User: An arginine on a loop of the target, next to a tryptophan and a tyrosine, marks the site of this 91-residue minibinder. The target is a serine aminopeptidase S33 domain-containing protein from Betaproteobacteria.

Target sequence: MKTRDFHFFSGPGLRLAGRLYLPDAHNDLHAGAVFCHGFGGVKEGVPVGLCTRLAQAGYTMLSFDYRGFGASEGQRALLLPQDQIEDTVTALEYLATQVPGIDPARIGIYGTSFGGGIAAVAAAQSTRPRALVMTVPVTSGSHWLRSICRWYEFEMLRQRAVAAIAHKAATGEIEIGERLEIMVPDPRAMTRYAEHTPMAIETAFHVLNHEPIAHASALAIPVLMLGARDDSLVPYEQTTMFFERVTAPKRLEAFEVGNHWLFYDEGLPRAAELVTDWFAQNLG

Starting binder sequence: MEKYLKFLMDEKTEELLKKMLKEMGEEGVKELKENAKKEKERKEKQKRQVFDVGDIVDYYYKLAPNSEIAKELFKYVRKKYIEFIREEGKK

Co-folded model of the target and the binder:
Amino acid sequence: MKTRDFHFFSGPGLRLAGRLYLPDAHNDLHAGAVFCHGFGGVKEGVPVGLCTRLAQAGYTMLSFDYRGFGASEGQRALLLPQDQIEDTVTALEYLATQVPGIDPARIGIYGTSFGGGIAAVAAAQSTRPRALVMTVPVTSGSHWLRSICRWYEFEMLRQRAVAAIAHKAATGEIEIGERLEIMVPDPRAMTRYAEHTPMAIETAFHVLNHEPIAHASALAIPVLMLGARDDSLVPYEQTTMFFERVTAPKRLEAFEVGNHWLFYDEGLPRAAELVTDWFAQNLG
Amino acid sequence: MEKYLKFLMDEKTEELLKKMLKEMGEEGVKELKENAKKEKERKEKQKRQVFDVGDIVDYYYKLAPNSEIAKELFKYVRKKYIEFIREEGKK
Repeated sequence: MKTRDFHFFSGPGLRLAGRLYLPDAHNDLHAGAVFCHGFGGVKEGVPVGLCTRLAQAGYTMLSFDYRGFGASEGQRALLLPQDQIEDTVTALEYLATQVPGIDPARIGIYGTSFGGGIAAVAAAQSTRPRALVMTVPVTSGSHWLRSICRWYEFEMLRQRAVAAIAHKAATGEIEIGERLEIMVPDPRAMTRYAEHTPMAIETAFHVLNHEPIAHASALAIPVLMLGARDDSLVPYEQTTMFFERVTAPKRLEAFEVGNHWLFYDEGLPRAAELVTDWFAQNLG
Repeated sequence: MEKYLKFLMDEKTEELLKKMLKEMGEEGVKELKENAKKEKERKEKQKRQVFDVGDIVDYYYKLAPNSEIAKELFKYVRKKYIEFIREEGKK
């Protein structure tokens, strides 16, 4: 297995930084998938573990930095869910048409956390993916922020996000804060991963209007969901509410113990096994 | 967890909380204590969230959304919470 950094272009010609995880020629299945990571992440973080394991199993994996994050162009630290969906659809096209040795009929998509909902909406819009995996996904932005904030905490966040938009309207300036001001951690769960990550405060407004669950019944491909019942950052209900609305072939694997990070840490080998099996069944 | 709870309850937090409780009066404080006990028990049963002074302020905001003392206390406690998480993340 080896990696190759590359770039592709999305939106109005923005250069996005990507990474391919390539199987050894002996093990190459000529199938692949796009990895959609979560809120404020970069391709050097969460994607590395799973993408490495899937490439060792024979799948070409594509990860990338969404516009405005990491090494990609775009407005720094501004997360617009519709832009991330567009970037993901573009990445699917790149994998299908520009990566040598890929059978374009054997492409999947994997999303985790906030990227789970992004992947689902991309899979509802694009005909490229033949299998979808969602791990601890955010599937309703409004329900998510309401569920992790106290009543007044939610109202203050909402008001601050609207104020940031008003400031931008008046001055052209985007108010940059950090991820922790929006994705409010539970102290028991977040201390290991609470690094300083710049994030436009108005992102909270855009998250409140982001509803991947509305697209669940439009999915025409098999869906695997991996959930963690004890997840205090993205409530398990985000998974079950979405799962109930899927009308395509579907499977849910619920883990009784573990937090939001389960599938990146101690549960990563099991997650990779489940994803590999799902892709083998549904990508040929 | 004791480290986190002690970090939140610094001198300024205690001063503002005392002023808020004085604003509420005896009947309000009694009601607040009853709701705090219920919320603490609920969070402990769920094992997902930590009960802290932020829950006390949040409940009072529901009762008195125009309270300037409660607004100041909430903003301060939230600032302290973020500071704690940021400092723990450096480890």

How do the two meet?

Advisor: That arginine is Arg150, and the binder's Asp52, Asp55 and Asp58 gather around it. Binder helix 5 lies along target Glu153, Met156 and the stretch from Glu178 to Pro187, while a binder loop meets target Arg188. Every structure and every effect on binding here comes from computation, with none measured by experiment.

User: Would one expect p.Arg48Lys to bind less well than the starting design?

Advisor: No, comparable binding is expected. In the binder loop, Arg48 forms a salt bridge with target Glu237 and rests against Ser232. Lysine trades these for contact with target Asp230 and a hydrogen bond to the Arg229 backbone, while its own backbone still bonds to Arg188. The exchange appears even, and the start remains the running best.

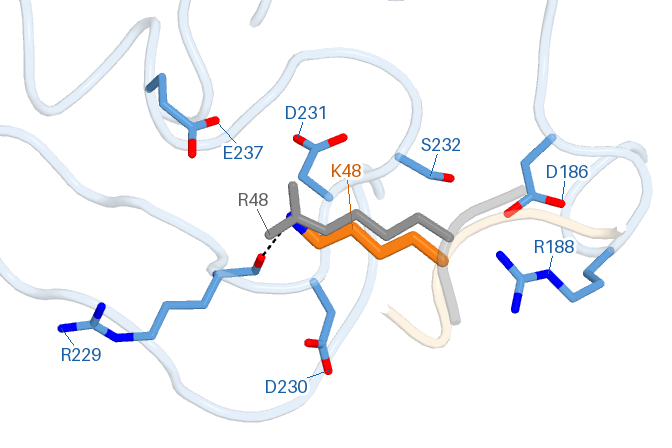
The p.Arg48Lys site is shown with the old side chain gray, the new one orange, and target residues including Arg188, Arg229, Asp230 and Glu237 blue. Here and below, any dashes link polar atoms that lie close in one sampled model; only those that persist from model to model count as bonds in the text.

User: After p.Glu44Lys, is the binder predicted to attach better?

Advisor: No, it is predicted to attach about as before. Neither residue at this helix 3 position keeps a lasting contact with the target, which may be why reversing the charge matters so little. Binder Arg86 picks up a contact with target Ala194, but the mutation is not kept.

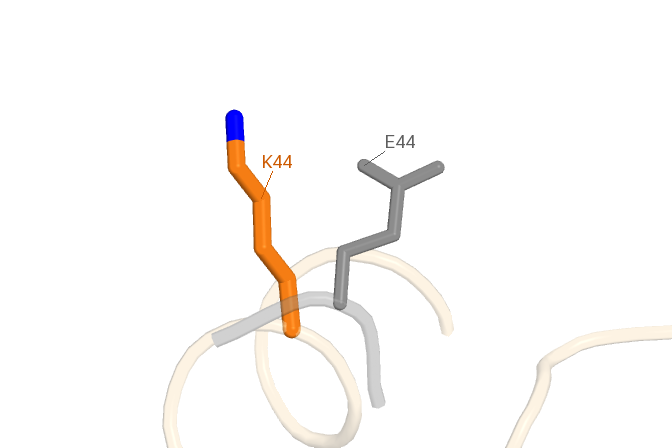
The p.Glu44Lys site is shown, with no target residue near enough to draw.

User: Is p.Asp52Lys predicted to improve on the running best?

Advisor: No, it is a predicted step backward. Asp52, in the binder loop, forms a salt bridge with target Arg150. The mutant cannot be placed reliably, so its contacts are unknown, though losing an acid beside that arginine is a plausible cost. Asp52 stays.

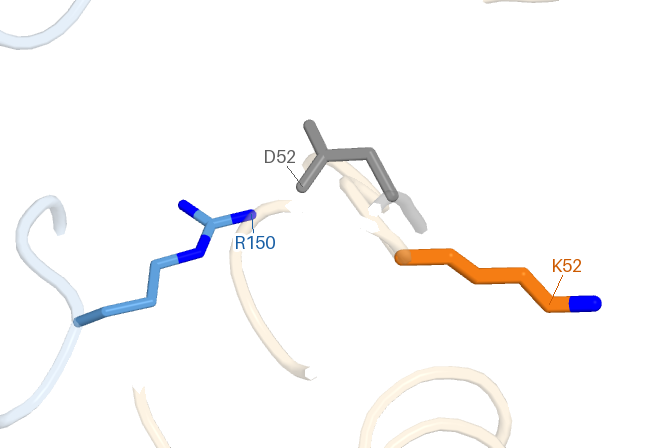
The p.Asp52Lys mutation is shown beside target Arg150.

User: Is weaker binding predicted for p.Tyr81Arg?

Advisor: No, better binding is predicted, and this mutant becomes the running best. On binder helix 5, tyrosine lies against target Val184, Pro185 and Pro187. Arginine retains the Val184 contact and a hydrogen bond to the Pro185 backbone, and adds a salt bridge with target Glu153. That pairing seems to outweigh the nearby positive charge of target Arg150.

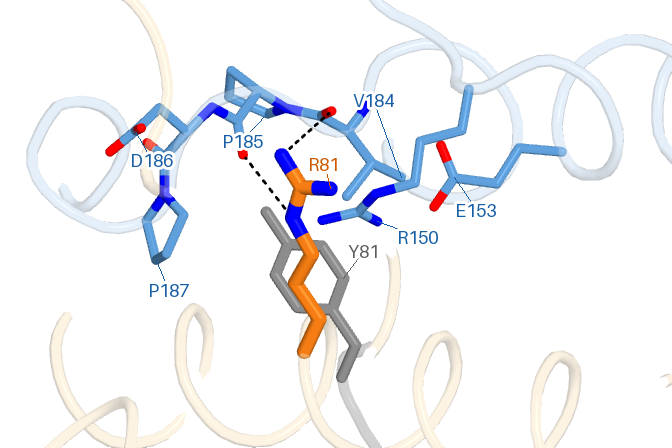
The p.Tyr81Arg mutation is shown among target Arg150, Glu153, Val184, Pro185 and Pro187.

User: Does p.Gly54Trp make the modelled binder attach better?

Advisor: No, it is modelled to attach less well and is set aside. Gly54, on binder helix 4, only grazes target Arg150, whereas tryptophan presses against both Arg150 and Glu153. The added contact does not explain the decline, although so large a ring may crowd these charged residues.

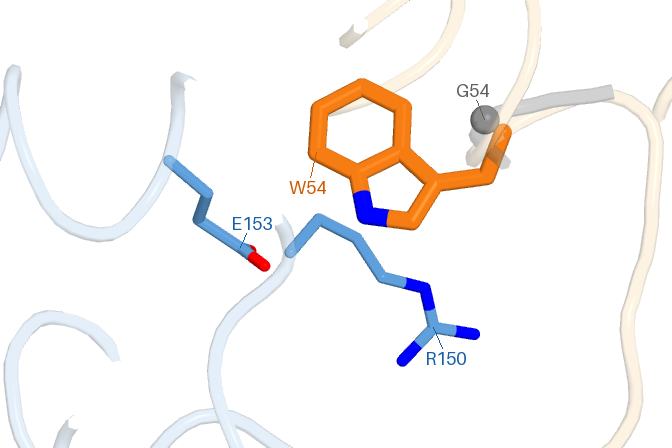
The p.Gly54Trp mutation is shown with target Arg150 and Glu153.

User: Does p.Gly54Leu come out ahead of the running best?

Advisor: Yes, it is a predicted improvement and is carried forward. Leucine settles against target Arg150 without reaching Glu153. Elsewhere, the backbone of binder Val50 gains a hydrogen bond to Arg150, and binder Ile85 meets target Ala194. A moderate hydrophobic side chain probably suits the arginine's aliphatic stem, and leucine also favors a helix more than glycine does.

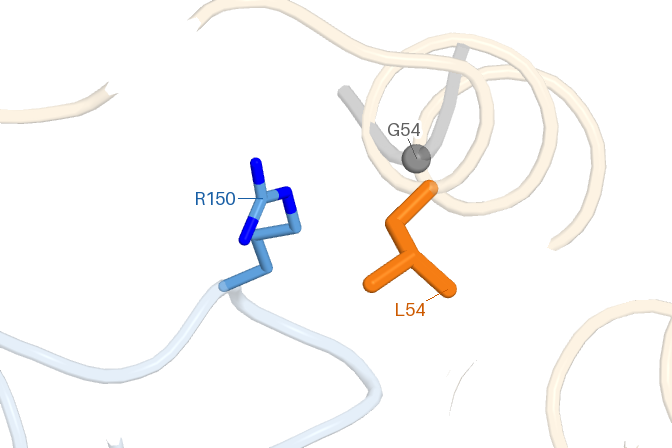
The p.Gly54Leu mutation is shown next to target Arg150.

User: Should p.Arg81Leu be expected to bind less well?

Advisor: Yes, weaker binding is expected, so Arg81 stays. Leucine touches target Val184 and Pro187 but cannot form the salt bridge with Glu153, which is the likely cost. Binder Gln49 also loses a hydrogen bond to the backbone of target Ile148, and binder Ile85 leaves target Ala194.

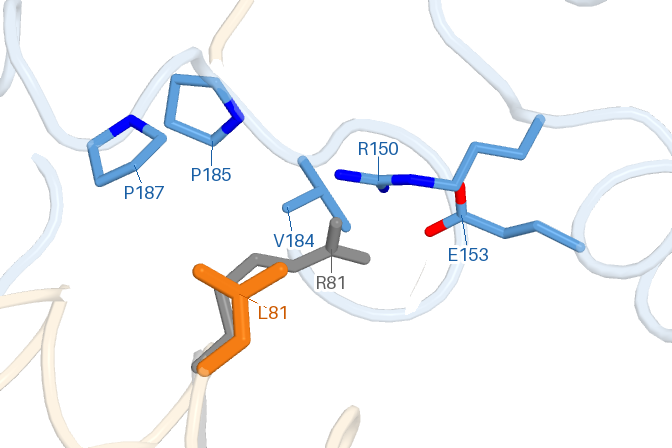
The p.Arg81Leu mutation is shown with target Arg150, Glu153, Val184, Pro185 and Pro187.

User: With p.Tyr61Leu, is attachment predicted to be better than before?

Advisor: Yes, it is predicted to be far better, making this the running best. On binder helix 4, Tyr61 both touches and hydrogen bonds to target Tyr152. Leucine keeps only the packing, while binder Lys71 joins it against Tyr152 and binder Arg48 bonds to the backbone of target Arg229. The smaller side chain may let the surfaces seat more closely, though the contacts only partly explain so large a gain.

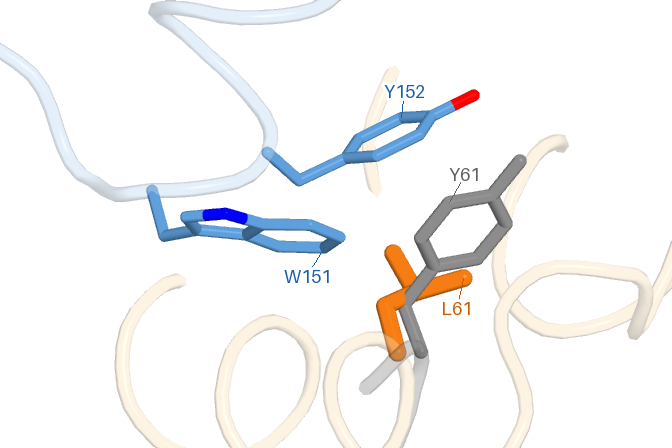
The p.Tyr61Leu mutation is shown beside target Trp151 and Tyr152.

User: Is p.Arg81Tyr a predicted improvement on this running best?

Advisor: No, it is computed to be a step backward and is dropped. Tyrosine lies against target Val184 and Pro187 and bonds to the Pro185 backbone, but the Glu153 salt bridge goes. So do the links from binder Arg48, Val50 and Lys71 to target Arg229, Arg150 and Tyr152, respectively. The preference for arginine thus holds with both new leucines present.

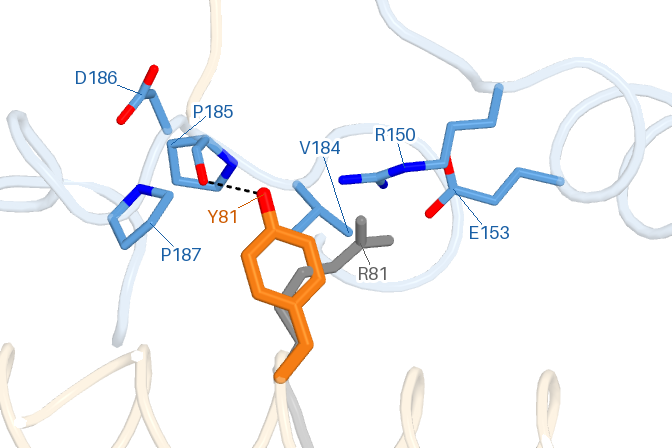
The p.Arg81Tyr mutation is shown with target Arg150, Glu153 and the Val184 to Pro187 loop.

User: Is a loss of binding expected with p.Leu54Pro?

Advisor: Yes, much weaker binding is expected, and Leu54 is retained. Proline gives up the packing against target Arg150 and finds no stable replacement. Binder Arg78 takes over from Phe74 against target Met156, and binder Arg48 loses its bond to target Arg229. Proline lacks a backbone amide hydrogen, so it may also distort helix 4.

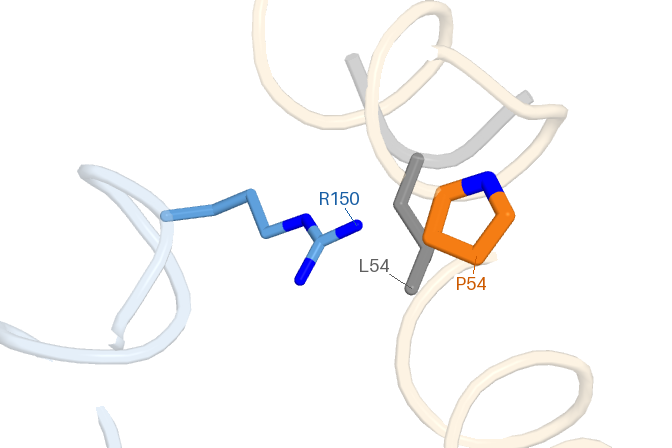
The p.Leu54Pro mutation is shown near target Arg150.

User: After p.Asp52Tyr, does the modelled binder hold on better?

Advisor: No, its predicted hold is far weaker, so Asp52 stays. Tyrosine hydrogen bonds to target Asp186 in place of the salt bridge with Arg150. Binder Arg48 loses its bonds to target Arg188 and Arg229, and binder Val50 its bond to Arg150. This suggests that the aspartate helps position the whole binder loop.

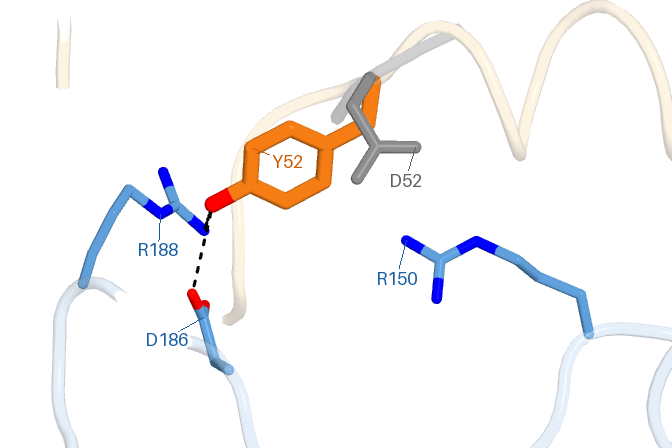
The p.Asp52Tyr mutation is shown with target Arg150, Asp186 and Arg188.

User: Do the predictions put p.Gly89Ala above the running best?

Advisor: No, they put the two roughly level, and Gly89 is kept. Near the end of binder helix 5, either residue just brushes target Ala194, so an added methyl group probably has little to act on. Binder Lys71 loses contact with target Tyr152 at no evident cost.

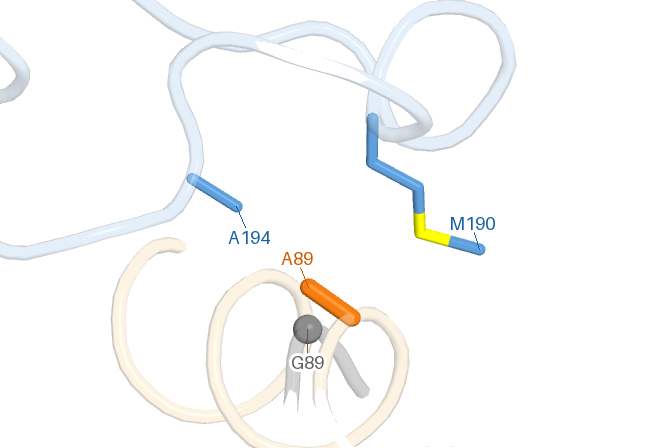
The p.Gly89Ala mutation is shown near target Met190 and Ala194.

User: Would p.Arg81Glu be expected to bind less well?

Advisor: Yes, far weaker binding is expected, and Arg81 remains. Glutamate puts a negative charge beside target Glu153, where arginine forms a salt bridge, and loses the Val184 contact. Binder Asp58 gains contact with target Tyr152, but binder Arg48, Val50 and Lys71 lose the same links as with tyrosine here. Repulsion would explain why this drop is larger than those of the neutral replacements.

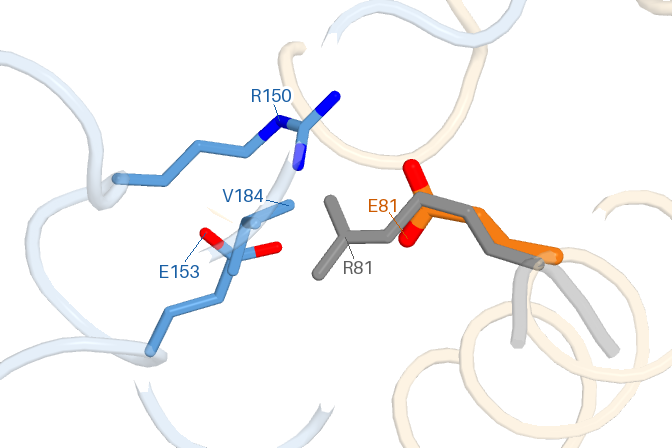
The p.Arg81Glu mutation is shown among target Arg150, Glu153 and Val184.

User: Does p.Arg86Lys tighten the predicted attachment?

Advisor: No, it is predicted to be about as before. Lysine on binder helix 5 preserves the salt bridge with target Glu178 and adds contact with Leu180. Either positive side chain seems to serve, and the running best is unchanged.

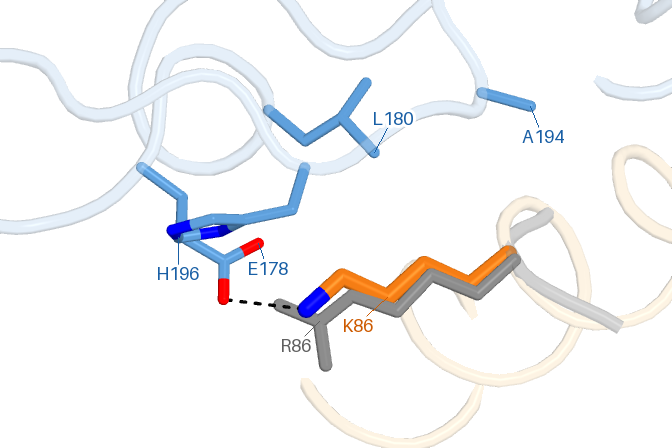
The p.Arg86Lys mutation is shown with target Glu178, Leu180, Ala194 and His196.

User: Is p.Asp58Gln predicted to be an improvement?

Advisor: No, it is predicted to be roughly equal and is not adopted. On binder helix 4, both residues lie against target Arg150 and Trp151 and bond to the backbone of Trp151 and Tyr152. Glutamine adds hydrogen bonding to Trp151, while binder Arg48 and Lys71 lose their links to target Arg229 and Tyr152. Gains and losses may cancel, and the negative charge appears dispensable here.

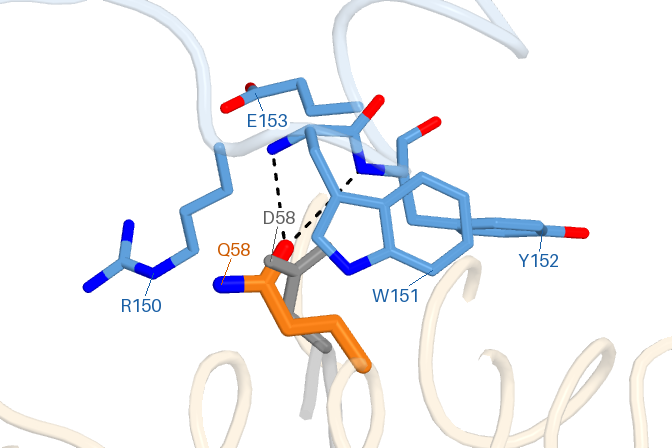
The p.Asp58Gln mutation is shown beside target Arg150, Trp151, Tyr152 and Glu153.

User: Is p.Asp52Phe expected to bind less well than the running best?

Advisor: Yes, much weaker binding is predicted, and the mutation is left out. Phenylalanine forfeits the salt bridge with target Arg150 and makes no lasting contact of its own. Binder Arg48 and Val50 lose the same hydrogen bonds as with tyrosine at this position. New contacts from binder Lys47, Gln49 and Ile85 to target Asp230, Asp186 and Pro187, respectively, apparently cannot compensate.

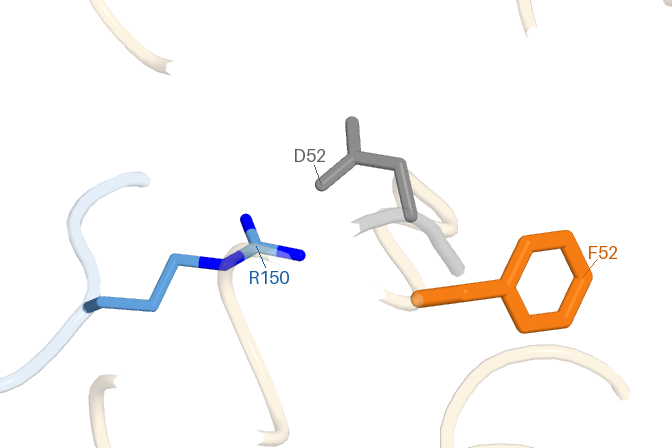
The p.Asp52Phe mutation is shown with target Arg150.

User: Which design is best overall?

Advisor: It is p.Gly54Leu + p.Tyr61Leu + p.Tyr81Arg, which is predicted to bind far better than the start and has a confidently modelled interface.

Its sequence is: MEKYLKFLMDEKTEELLKKMLKEMGEEGVKELKENAKKEKERKEKQKRQVFDVLDIVDYYLKLAPNSEIAKELFKYVRKKRIEFIREEGKK

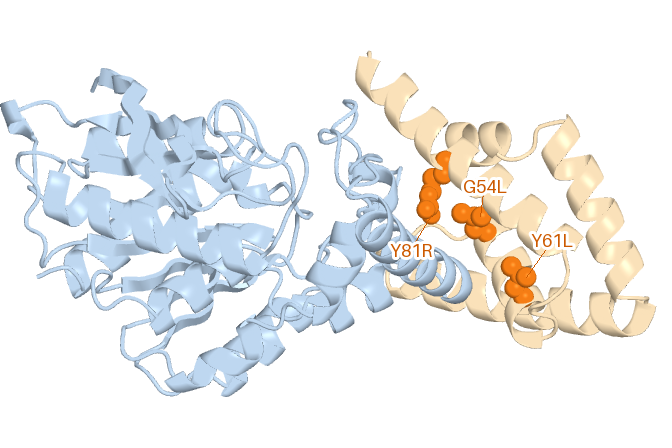
The whole complex is shown with the target pale blue, the binder pale orange, and the side chains of p.Gly54Leu + p.Tyr61Leu + p.Tyr81Arg as orange spheres.

User: What does this target want from a binder?

Advisor: The predictions favor surrounding target Arg150 with both charge and packing: binder Asp52 forms a salt bridge, as does the unvaried Asp55, and leucine at 54 lies alongside. They also favor leucine over tyrosine at binder position 61, against target Tyr152, and arginine at 81, paired with target Glu153.

Other binder positions look more tolerant. Aspartate or glutamine at 58 can bond to the backbone of target Trp151 and Tyr152, arginine or lysine serves at 48 and 86, and the mutations at 44 and 89 change little.

The predictions disfavor lysine or an aromatic ring in place of binder Asp52, tryptophan or proline at 54, and tyrosine, leucine or especially a negative charge at 81.